A valine surrounded by leucines, a methionine and a rim of glutamates marks this site on a sigma-70 family RNA polymerase sigma factor from Pseudomonadota. The binder is a nanobody of 120 residues. All structures and outcomes here are computed, so each change in binding is a prediction and not a measurement.

Target sequence: ADEQSRGAVVAAIAGLPERLQMVIQLYFVEELNLAEIAEVLSVSVPRVHQLKAQALDKLRAALGDEFDVL

Starting nanobody: QVQLQESGGGLVQPGGSLRLSCAASGLTRGVDIWSWYRQAPGKERELVATTYGDYAPPQYADSVKGRFTISRDNAKNTVSLQMNSLKPEDTAVYYCNLKYFRRGTTNEYWGQGTQVTVSS

Computed backbone of the complex, before any changes:
Amino acid sequence: ADEQSRGAVVAAIAGLPERLQMVIQLYFVEELNLAEIAEVLSVSVPRVHQLKAQALDKLRAALGDEFDVL
Amino acid sequence: QVQLQESGGGLVQPGGSLRLSCAASGLTRGVDIWSWYRQAPGKERELVATTYGDYAPPQYADSVKGRFTISRDNAKNTVSLQMNSLKPEDTAVYYCNLKYFRRGTTNEYWGQGTQVTVSS
């Protein structure tokens, strides 16, 4: 069950537009905060917040109940 | 310990070209951003170019756009600065800068600098 949920999460992330994938990878895998992500992507902190929100919205739509494991 | 070593500086005539390199040793897995800075005599250190790897297009100071190109070789942990159409005002000590992000920490490293002199 947890492995099926993790597989679904990985697949949903891979389906995101590349820029949103980068934000998710930096936030969840590299564990950078929003200010650090802004520096790495060369964008403003508010823009990172917007990109993260967009990515999470798309993941919620793709995963439904499995989104809560995030 | 992370150490940076610049090379490729020298004396060149106006209009000439040089290629600077910066190699890192001691670098472990993480997210990194590389920059070149320069400092001319009597002036403040200024940012010349930054590479963000695959995360964003490189950025350049207005004074060098179209003449300088920053590039990166991930396999060798090196960054380069190709400097074309050099002008006397490009004369400076050029410094490599690495900002390195690893799980809850950010570290910044500087090279020792390499002299670039553009003169006839």
């Amino acid at each position: 069950a947890d492995e099926q949920s993790r597989g679904a999460v990985v697949a949903a992330i891979a389906g995101l537009p590349e820029r949103l994938q980068m934000v998710i990878q930096l936030y969840f895998v590299e564990e950078l905060n929003l200010a650090e992500i802004a520096e790495v992507l060369s964008v403003s902190v508010p823009r990172v917040h917007q990109l993260k929100a967009q990515a999470l919205d798309k993941l919620r739509a793709a995963l439904g109940d499995e989104f809560d494991v995030l | 310990q992370v150490q940076l070593q610049e090379s490729g500086g020298g004396l060149v005539q106006p209009g000439g070209s040089l290629r600077l390199s910066c190699a890192a040793s001691g670098l472990t897995r993480g997210v990194d951003i590389w920059s070149w800075y320069r400092q001319a005599p009597g002036k403040e250190r200024e940012l010349v170019a930054t590479t963000y790897g695959d995360y964003a297009p490189p950025q350049y100071a207005d004074s060098v756009k179209g003449r300088f190109t920053i590039s990166r070789d991930n396999a060798k942990n090196t960054v380069s600065l190709q400097m074309n159409s050099l002008k006397p005002e490009d004369t400076a000590v050029y410094y490599c800068n690495l900002k390195y992000f690893r799980r809850g920490t950010t570290n910044e490293y500087w090279g020792q600098g390499t002299q670039v002199t553009v003169s006839s």

Residues are numbered sequentially along each chain, without an antibody numbering scheme. The valine is the target's Val40, in a helix. In the starting model, the binder's Val31 and Ile33 (CDR1), Tyr55 (CDR2) and Phe101 (CDR3) gather around it. The binder's Arg29, Lys99 and Arg103 form salt bridges with the target's Glu30, Glu39 and Glu31, respectively. Every mutation is in the binder, and each mutant is built on and compared with the current lead, initially the starting nanobody.

## Mutant 1: positions 31 and 52

Applied to the current lead, methionine in place of Val31 with asparagine in place of Tyr52 disfavors predicted binding. In CDR1, valine touches the target's Leu26, Glu30 and Val40, whereas methionine loses Val40. In CDR2, asparagine gives up tyrosine's contact with the target's Ser42, but rests against Val40 and hydrogen-bonds to the backbone of Glu39 and Val40. Neither mutation can be blamed individually, and the pair is dropped.

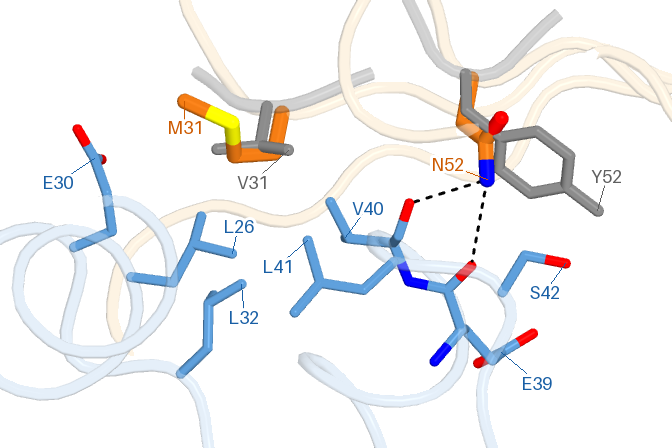
Methionine in place of Val31 and asparagine in place of Tyr52, with old side chains gray, new ones orange, and target residues including Leu26, Val40 and Ser42 blue. Each close-up shows one of several predicted models, with close polar atoms joined by dashes; only those that persist from model to model count as bonds in the text.

## Mutant 2: positions 29 and 103

For binding to the target, lysine in place of Arg29 with phenylalanine in place of Arg103 is predicted to be detrimental. Both arginines pair with target glutamates, Arg29 with Glu30 and Arg103 with Glu31. Lysine keeps the charge but finds no lasting partner, and phenylalanine only grazes Glu31. The lost salt bridges are a plausible cause, and the lead stands.

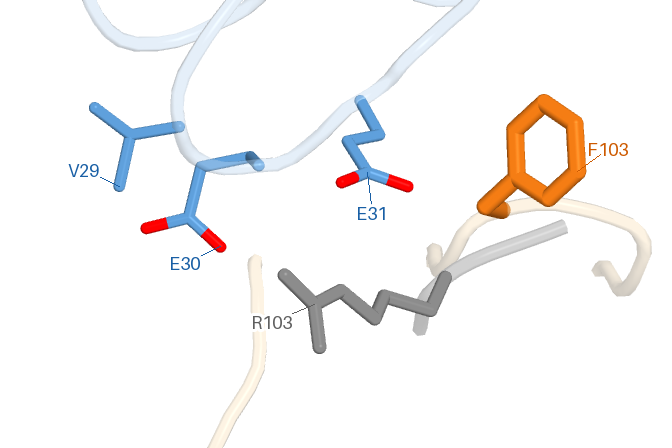
Phenylalanine in place of Arg103, beside the target's Val29, Glu30 and Glu31.

## Mutant 3: position 103

As a result of lysine in place of Arg103, computed affinity roughly holds. Lysine lies against the target's Glu31 without arginine's salt bridge. A positive charge near this acidic loop residue may be enough without exact pairing. With no clear gain, arginine stays.

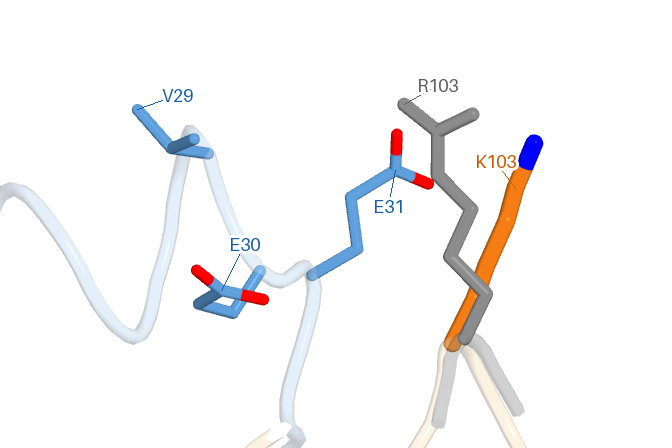
Lysine in place of Arg103, near the target's Glu30 and Glu31.

## Mutant 4: positions 54 and 101

The mutant with serine in place of Asp54 and arginine in place of Phe101 is expected to bind far less avidly than the current lead. Asp54 in CDR2 only brushes the target's Met22, while Phe101 spreads over the target's Leu32, Glu36, Glu39 and Val40. The mutant cannot be placed reliably, so its contacts are unknown. Swapping a broad nonpolar ring for a charge is the likelier problem, though this pair cannot establish that. Both are discarded.

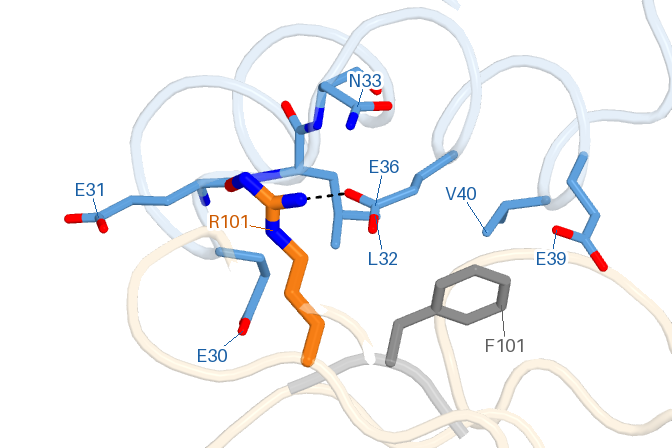
Arginine in place of Phe101, with the target's Leu32, Glu36, Glu39 and Val40.

## Mutant 5: positions 31 and 52

Introducing arginine in place of Val31 and threonine in place of Tyr52 disfavors binding in the prediction. No trustworthy complex emerges. Valine sits against the target's Leu26, Glu30 and Val40, a partly nonpolar spot that may suit a compact side chain better than a long one. Tyrosine's contact with the target's Ser42 could also be missed. Neither mutation is kept.

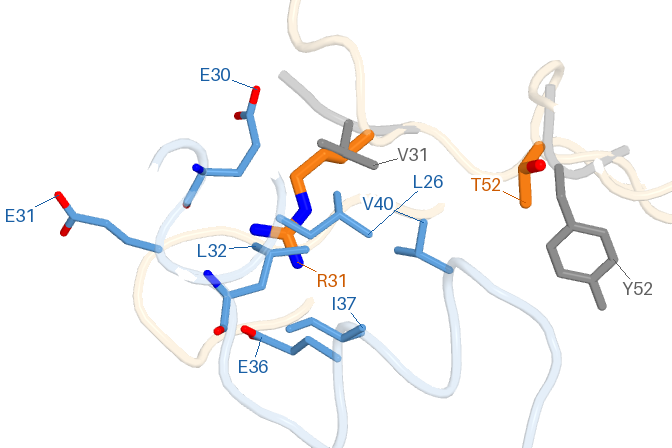
Arginine in place of Val31 and threonine in place of Tyr52, laid onto the earlier design's pose near the target's Leu26, Glu30 and Val40.

## Mutant 6: position 101

For modelled binding, valine in place of Phe101 is strongly detrimental. The ring's contacts with the target's Leu32, Glu36, Glu39 and Val40 give way to an uncertain binding arrangement. Valine is also hydrophobic, so this single mutation suggests that size and shape matter here. Phenylalanine remains.

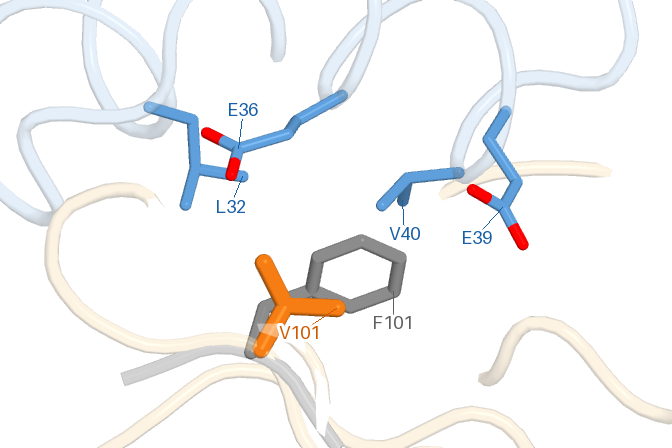
Valine in place of Phe101, facing the target's Leu32, Glu36, Glu39 and Val40.

## Mutant 7: position 52

With arginine in place of Tyr52, predicted affinity increases. Arginine preserves the contact with the target's Ser42 and adds a hydrogen bond to the backbone of Glu39. Elsewhere, the binder's Tyr55 gains a backbone hydrogen bond with the target's Arg19. Carbonyl oxygens near the end of a helix often lack partners, which probably suits a long, positively charged donor. This mutant becomes the current lead.

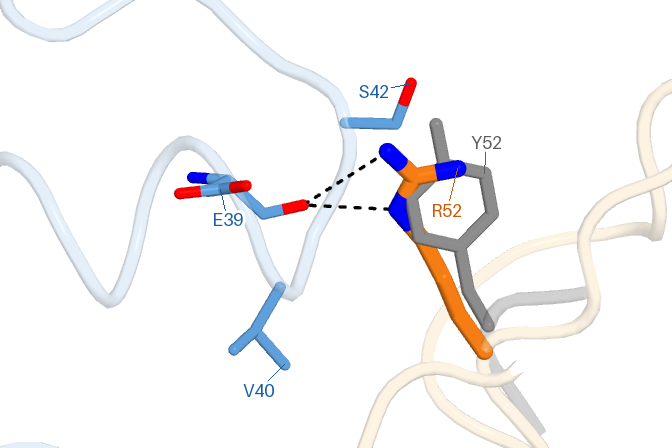
Arginine in place of Tyr52, alongside the target's Glu39, Val40 and Ser42.

## Mutant 8: position 103

The mutant carrying lysine in place of Arg103 should, by prediction, bind about as avidly as the current lead. In this background, either side chain merely skims the target's Glu30 and Glu31. The earlier salt bridge is thus not a fixture, consistent with a loose electrostatic attraction. Arginine is retained.

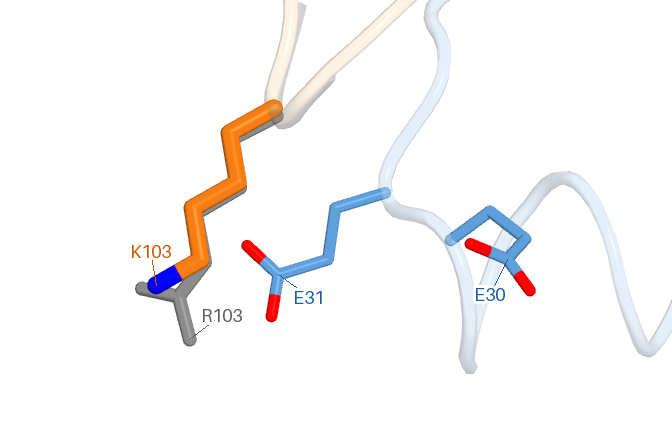
Lysine in place of Arg103, next to the target's Glu30 and Glu31.

## Mutant 9: positions 52 and 56

Applied to the current lead, phenylalanine in place of Arg52 with valine in place of Ala56 strongly disfavors predicted binding. The mutant's position on the target is unresolved. Phenylalanine's ring cannot supply arginine's hydrogen bond to the target's Glu39 backbone. Ala56 in CDR2 lightly touches the target's Val40, Leu41 and Ser42, where valine might crowd. Either could contribute, and both are rejected.

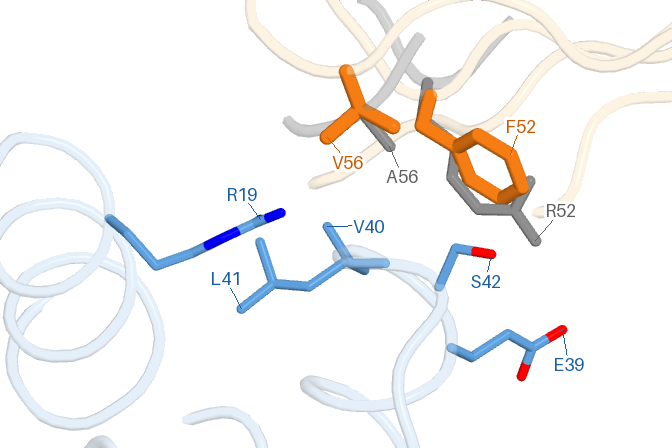
Phenylalanine in place of Arg52 and valine in place of Ala56, laid onto the earlier design's pose by the target's Glu39, Val40, Leu41 and Ser42.

## Mutant 10: positions 52 and 101

For binding to the target, asparagine in place of Arg52 with valine in place of Phe101 is computed to be highly detrimental. Asparagine hydrogen-bonds to the backbone of the target's Glu39 and Val40 but loses Ser42. Valine reaches the target's Leu32, Glu36 and Val40 but misses Glu39.

Other CDR3 contacts shift too. Lys99 stops leaning on the target's Glu39, Arg103 settles against Glu31, and the hydrogen bond to Glu36 passes from Thr106 to the Gly104 backbone. The new contacts evidently do not compensate, and the lead is unchanged.

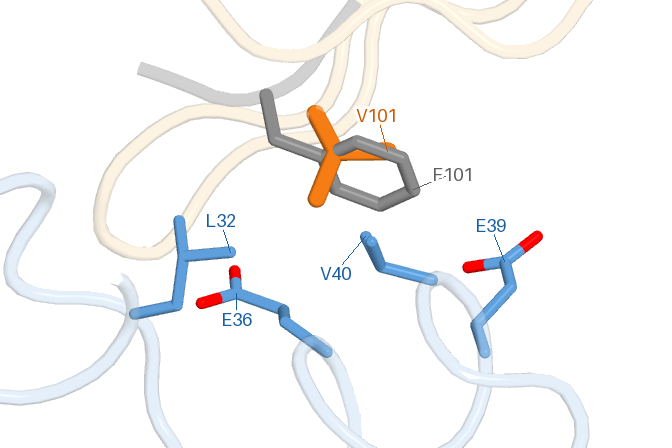
Valine in place of Phe101, among the target's Leu32, Glu36, Glu39 and Val40.

## Mutant 11: position 101

As a result of valine in place of Phe101, modelled affinity decreases. Valine again misses the target's Glu39. The binder's Val31 loses the target's Leu26, Lys99 no longer rests on Glu39, and Thr106 loses its hydrogen bond to Glu36. Backbone bonds from Gly104 and Thr105 to that glutamate, and closer contact between Arg103 and the target's Glu31, do not make up the difference.

The drop is smaller than in the previous mutant, suggesting that asparagine at 52 carries its own cost despite its hydrogen bonds. Phe101 stays.

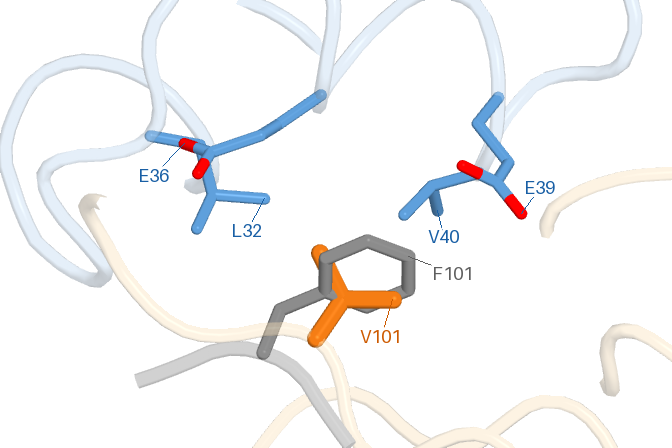
Valine in place of Phe101, shown with the target's Leu32, Glu36, Glu39 and Val40.

## Mutant 12: positions 100 and 107

The mutant with leucine in place of Tyr100 and proline in place of Asn107 is expected to bind more avidly than the current lead. Neither CDR3 position makes a sustained target contact, before or after. Nearby, Arg103 settles against the target's Glu31, and Thr106 trades its hydrogen bond to the target's Glu36 for close contact.

Direct contacts do not explain the gain. Proline restricts backbone motion and might help shape the loop, but the two effects cannot be separated. Both mutations enter the current lead.

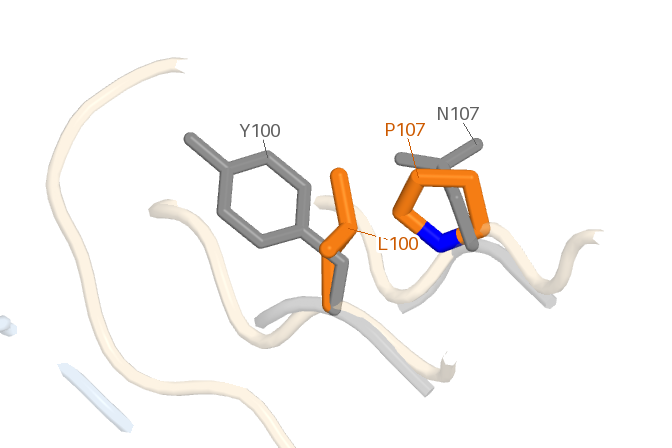
Leucine in place of Tyr100 and proline in place of Asn107, with no target residue close enough to draw.

## Mutant 13: position 103

On the current lead, asparagine in place of Arg103 disfavors computed binding. Arginine here both touches the target's Glu31 and forms a salt bridge with it, while asparagine keeps only the touch. The binder's Ile33 and Thr106 also lose contact with the target's Glu39 and Glu36, respectively. Since lysine was tolerated, positive charge on a long side chain seems to be what counts. Arginine stays.

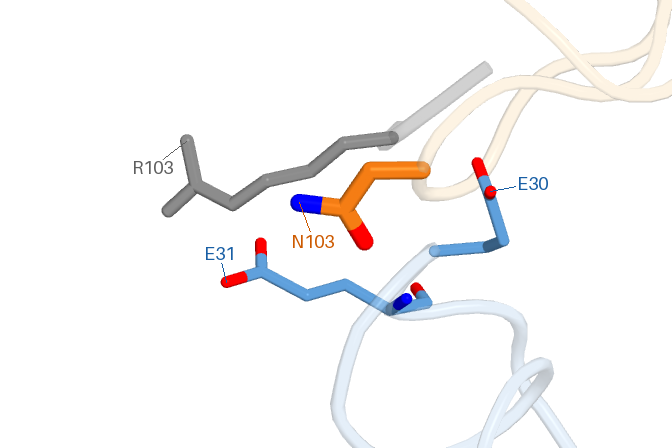
Asparagine in place of Arg103, by the target's Glu30 and Glu31.

## Mutant 14: position 54

For predicted binding, isoleucine in place of Asp54 is detrimental. Isoleucine makes fuller contact with the target's Met22 than aspartate does, an apparently good nonpolar match. However, the binder's Ile33 and Lys99 stop resting on the target's Glu39, and Thr106 loses Glu36. The local gain may come at the expense of the overall fit, and the mutation is dropped.

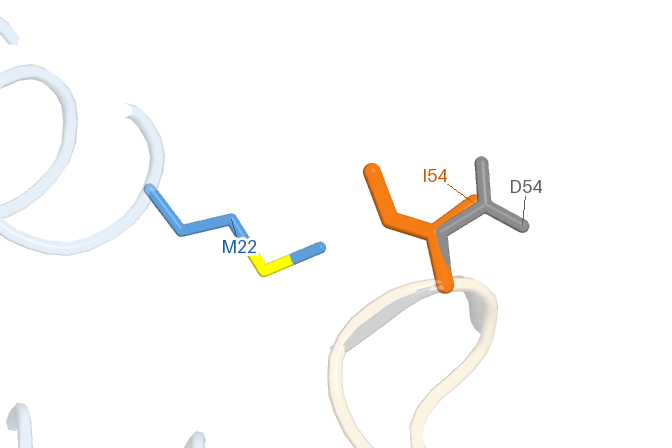
Isoleucine in place of Asp54, beside the target's Met22.

## Mutant 15: positions 56 and 102

With glycine in place of Ala56 and serine in place of Arg102, computed affinity decreases sharply. Glycine loses alanine's light contact with the target's Leu41 and Ser42, while serine, like arginine, just grazes the target's Leu32. The binder's Gly104 gains a backbone hydrogen bond to the target's Glu36, but Thr106 loses contact there, and Ile33 and Lys99 no longer nestle against Glu39.

The local changes look too small for such a drop. A looser CDR2 or less positive charge in CDR3 could contribute. The lead stands.

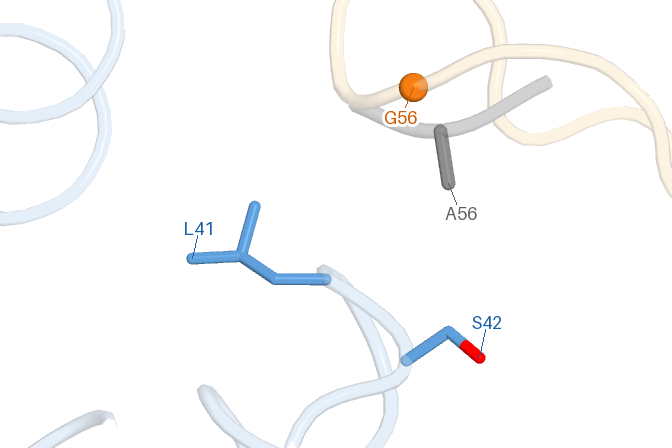
Glycine in place of Ala56, near the target's Leu41 and Ser42.

## Mutant 16: positions 52 and 102

The mutant with lysine in place of Arg52 and valine in place of Arg102 is predicted to bind less avidly than the current lead. In this lead, Arg52 hydrogen-bonds to the backbone of the target's Glu39 and Val40. Lysine keeps the Glu39 bond and forms one with Ser42, but loses that to Val40. Valine gives up the faint contact with the target's Leu32, and the binder's Ile33 and Thr106 slip from the target's Glu39 and Glu36. Responsibility is unclear, and both arginines remain.

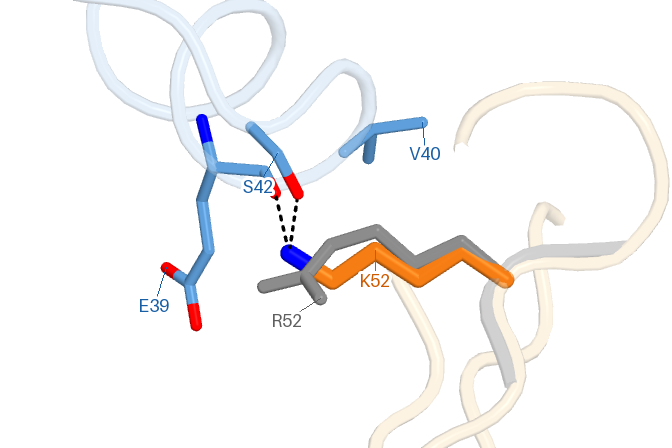
Lysine in place of Arg52, with the target's Glu39, Val40 and Ser42.

## Mutant 17: positions 54 and 107

Applied together, glycine in place of Asp54 and aspartate in place of Pro107 disfavor modelled binding. Position 54 still only skirts the target's Met22, and position 107 still has no stable partner. The binder's Thr106 returns to hydrogen bonding with the target's Glu36, while Ile33 and Lys99 lose their snug fit against Glu39. Freer loops, or a new negative charge in CDR3 near an acidic surface, might explain the result. Neither mutation is carried forward.

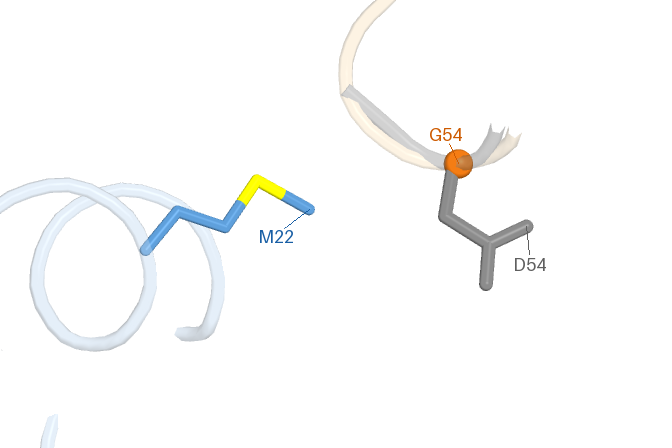
Glycine in place of Asp54, near the target's Met22.

## Mutant 18: position 55

For binding to the target, proline in place of Tyr55 is predicted to be severely detrimental. Tyrosine covers a nonpolar patch formed by the target's Met22, Leu26, Val40 and Leu41, and with proline no dependable complex is obtained. Proline both removes the aromatic ring and constrains the CDR2 backbone, so either effect may matter. Tyrosine is kept.

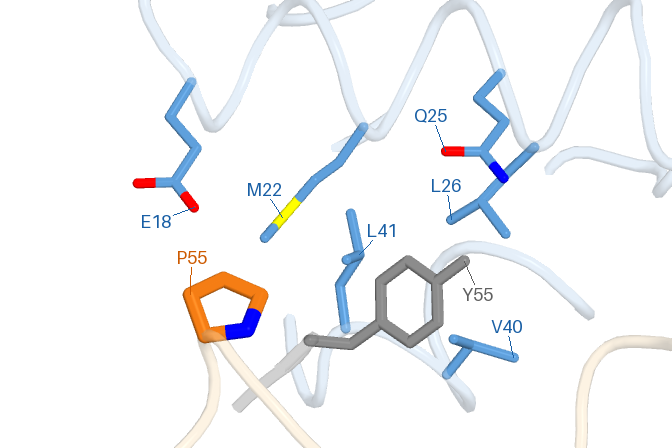
Proline in place of Tyr55, laid onto the earlier design's pose against the target's Met22, Leu26, Val40 and Leu41.

## Mutant 19: position 52

As a result of tyrosine in place of Arg52, expected affinity falls steeply. The original residue still touches the target's Ser42 but makes neither backbone hydrogen bond to Glu39 or Val40. The binder's Ile33 and Thr106 also lose the target's Glu39 and Glu36. This reversal supports arginine's own contribution, and the lead keeps it.

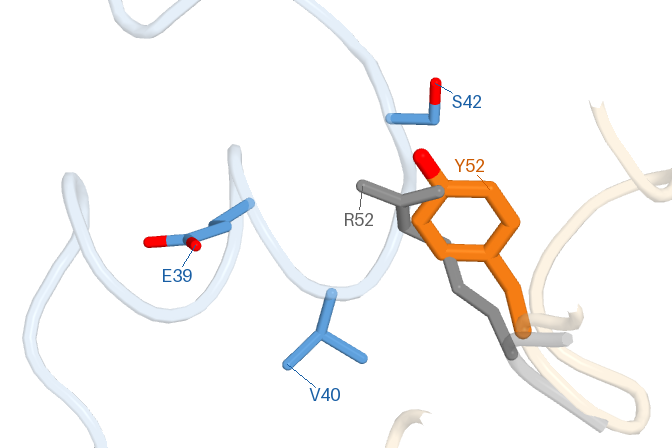
Tyrosine in place of Arg52, alongside the target's Glu39, Val40 and Ser42.

## The lead and the site

The best design is mutant 12, with arginine in place of Tyr52, leucine in place of Tyr100 and proline in place of Asn107. Its predicted binding is far better than the starting nanobody's, and its interface is modelled with confidence.

Final sequence: QVQLQESGGGLVQPGGSLRLSCAASGLTRGVDIWSWYRQAPGKERELVATTRGDYAPPQYADSVKGRFTISRDNAKNTVSLQMNSLKPEDTAVYYCNLKLFRRGTTPEYWGQGTQVTVSS

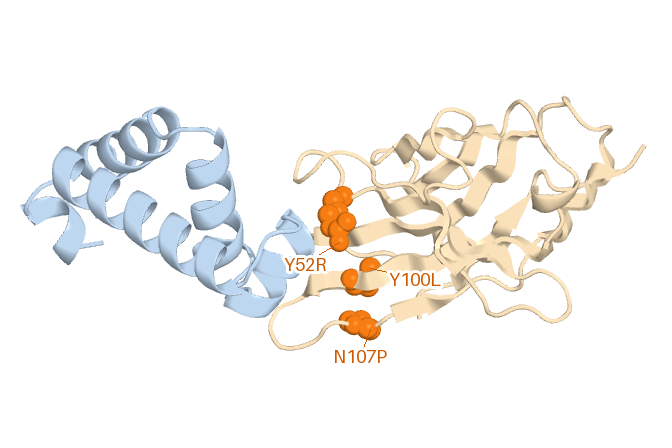
The whole final complex, with the target pale blue, the binder pale orange and side chains that differ from the start as orange spheres.

The predictions favor large aromatic side chains around the target's Val40. The binder's Tyr55 covers the side toward Met22, Leu26 and Leu41, and Phe101 covers the side toward Leu32, Glu36 and Glu39. The binder's compact Val31 adds contact with the target's Leu26, Glu30 and Val40, though it is never mutated alone.

At binder position 52, they favor arginine, which reaches both the backbone of the target's Glu39 and Val40 and the neighboring Ser42. Along the acidic rim, they favor a long positive side chain at 103, arginine or lysine, facing the target's Glu31. The binder's Lys99 pairs with the target's Glu39, and Ile33 and Thr106 touch Glu39 and Glu36, but these three go untested. Leu100 and Pro107 are favored as a pair, apparently through an indirect effect on CDR3.

The models argue against shrinking Phe101, putting proline at 55, returning to an aromatic residue at 52 or removing the charge at 103. They also counsel caution with the binder's Asp54, Ala56 and Arg102, which hardly meet the target, although every mutant that alters one of them is predicted to bind less well.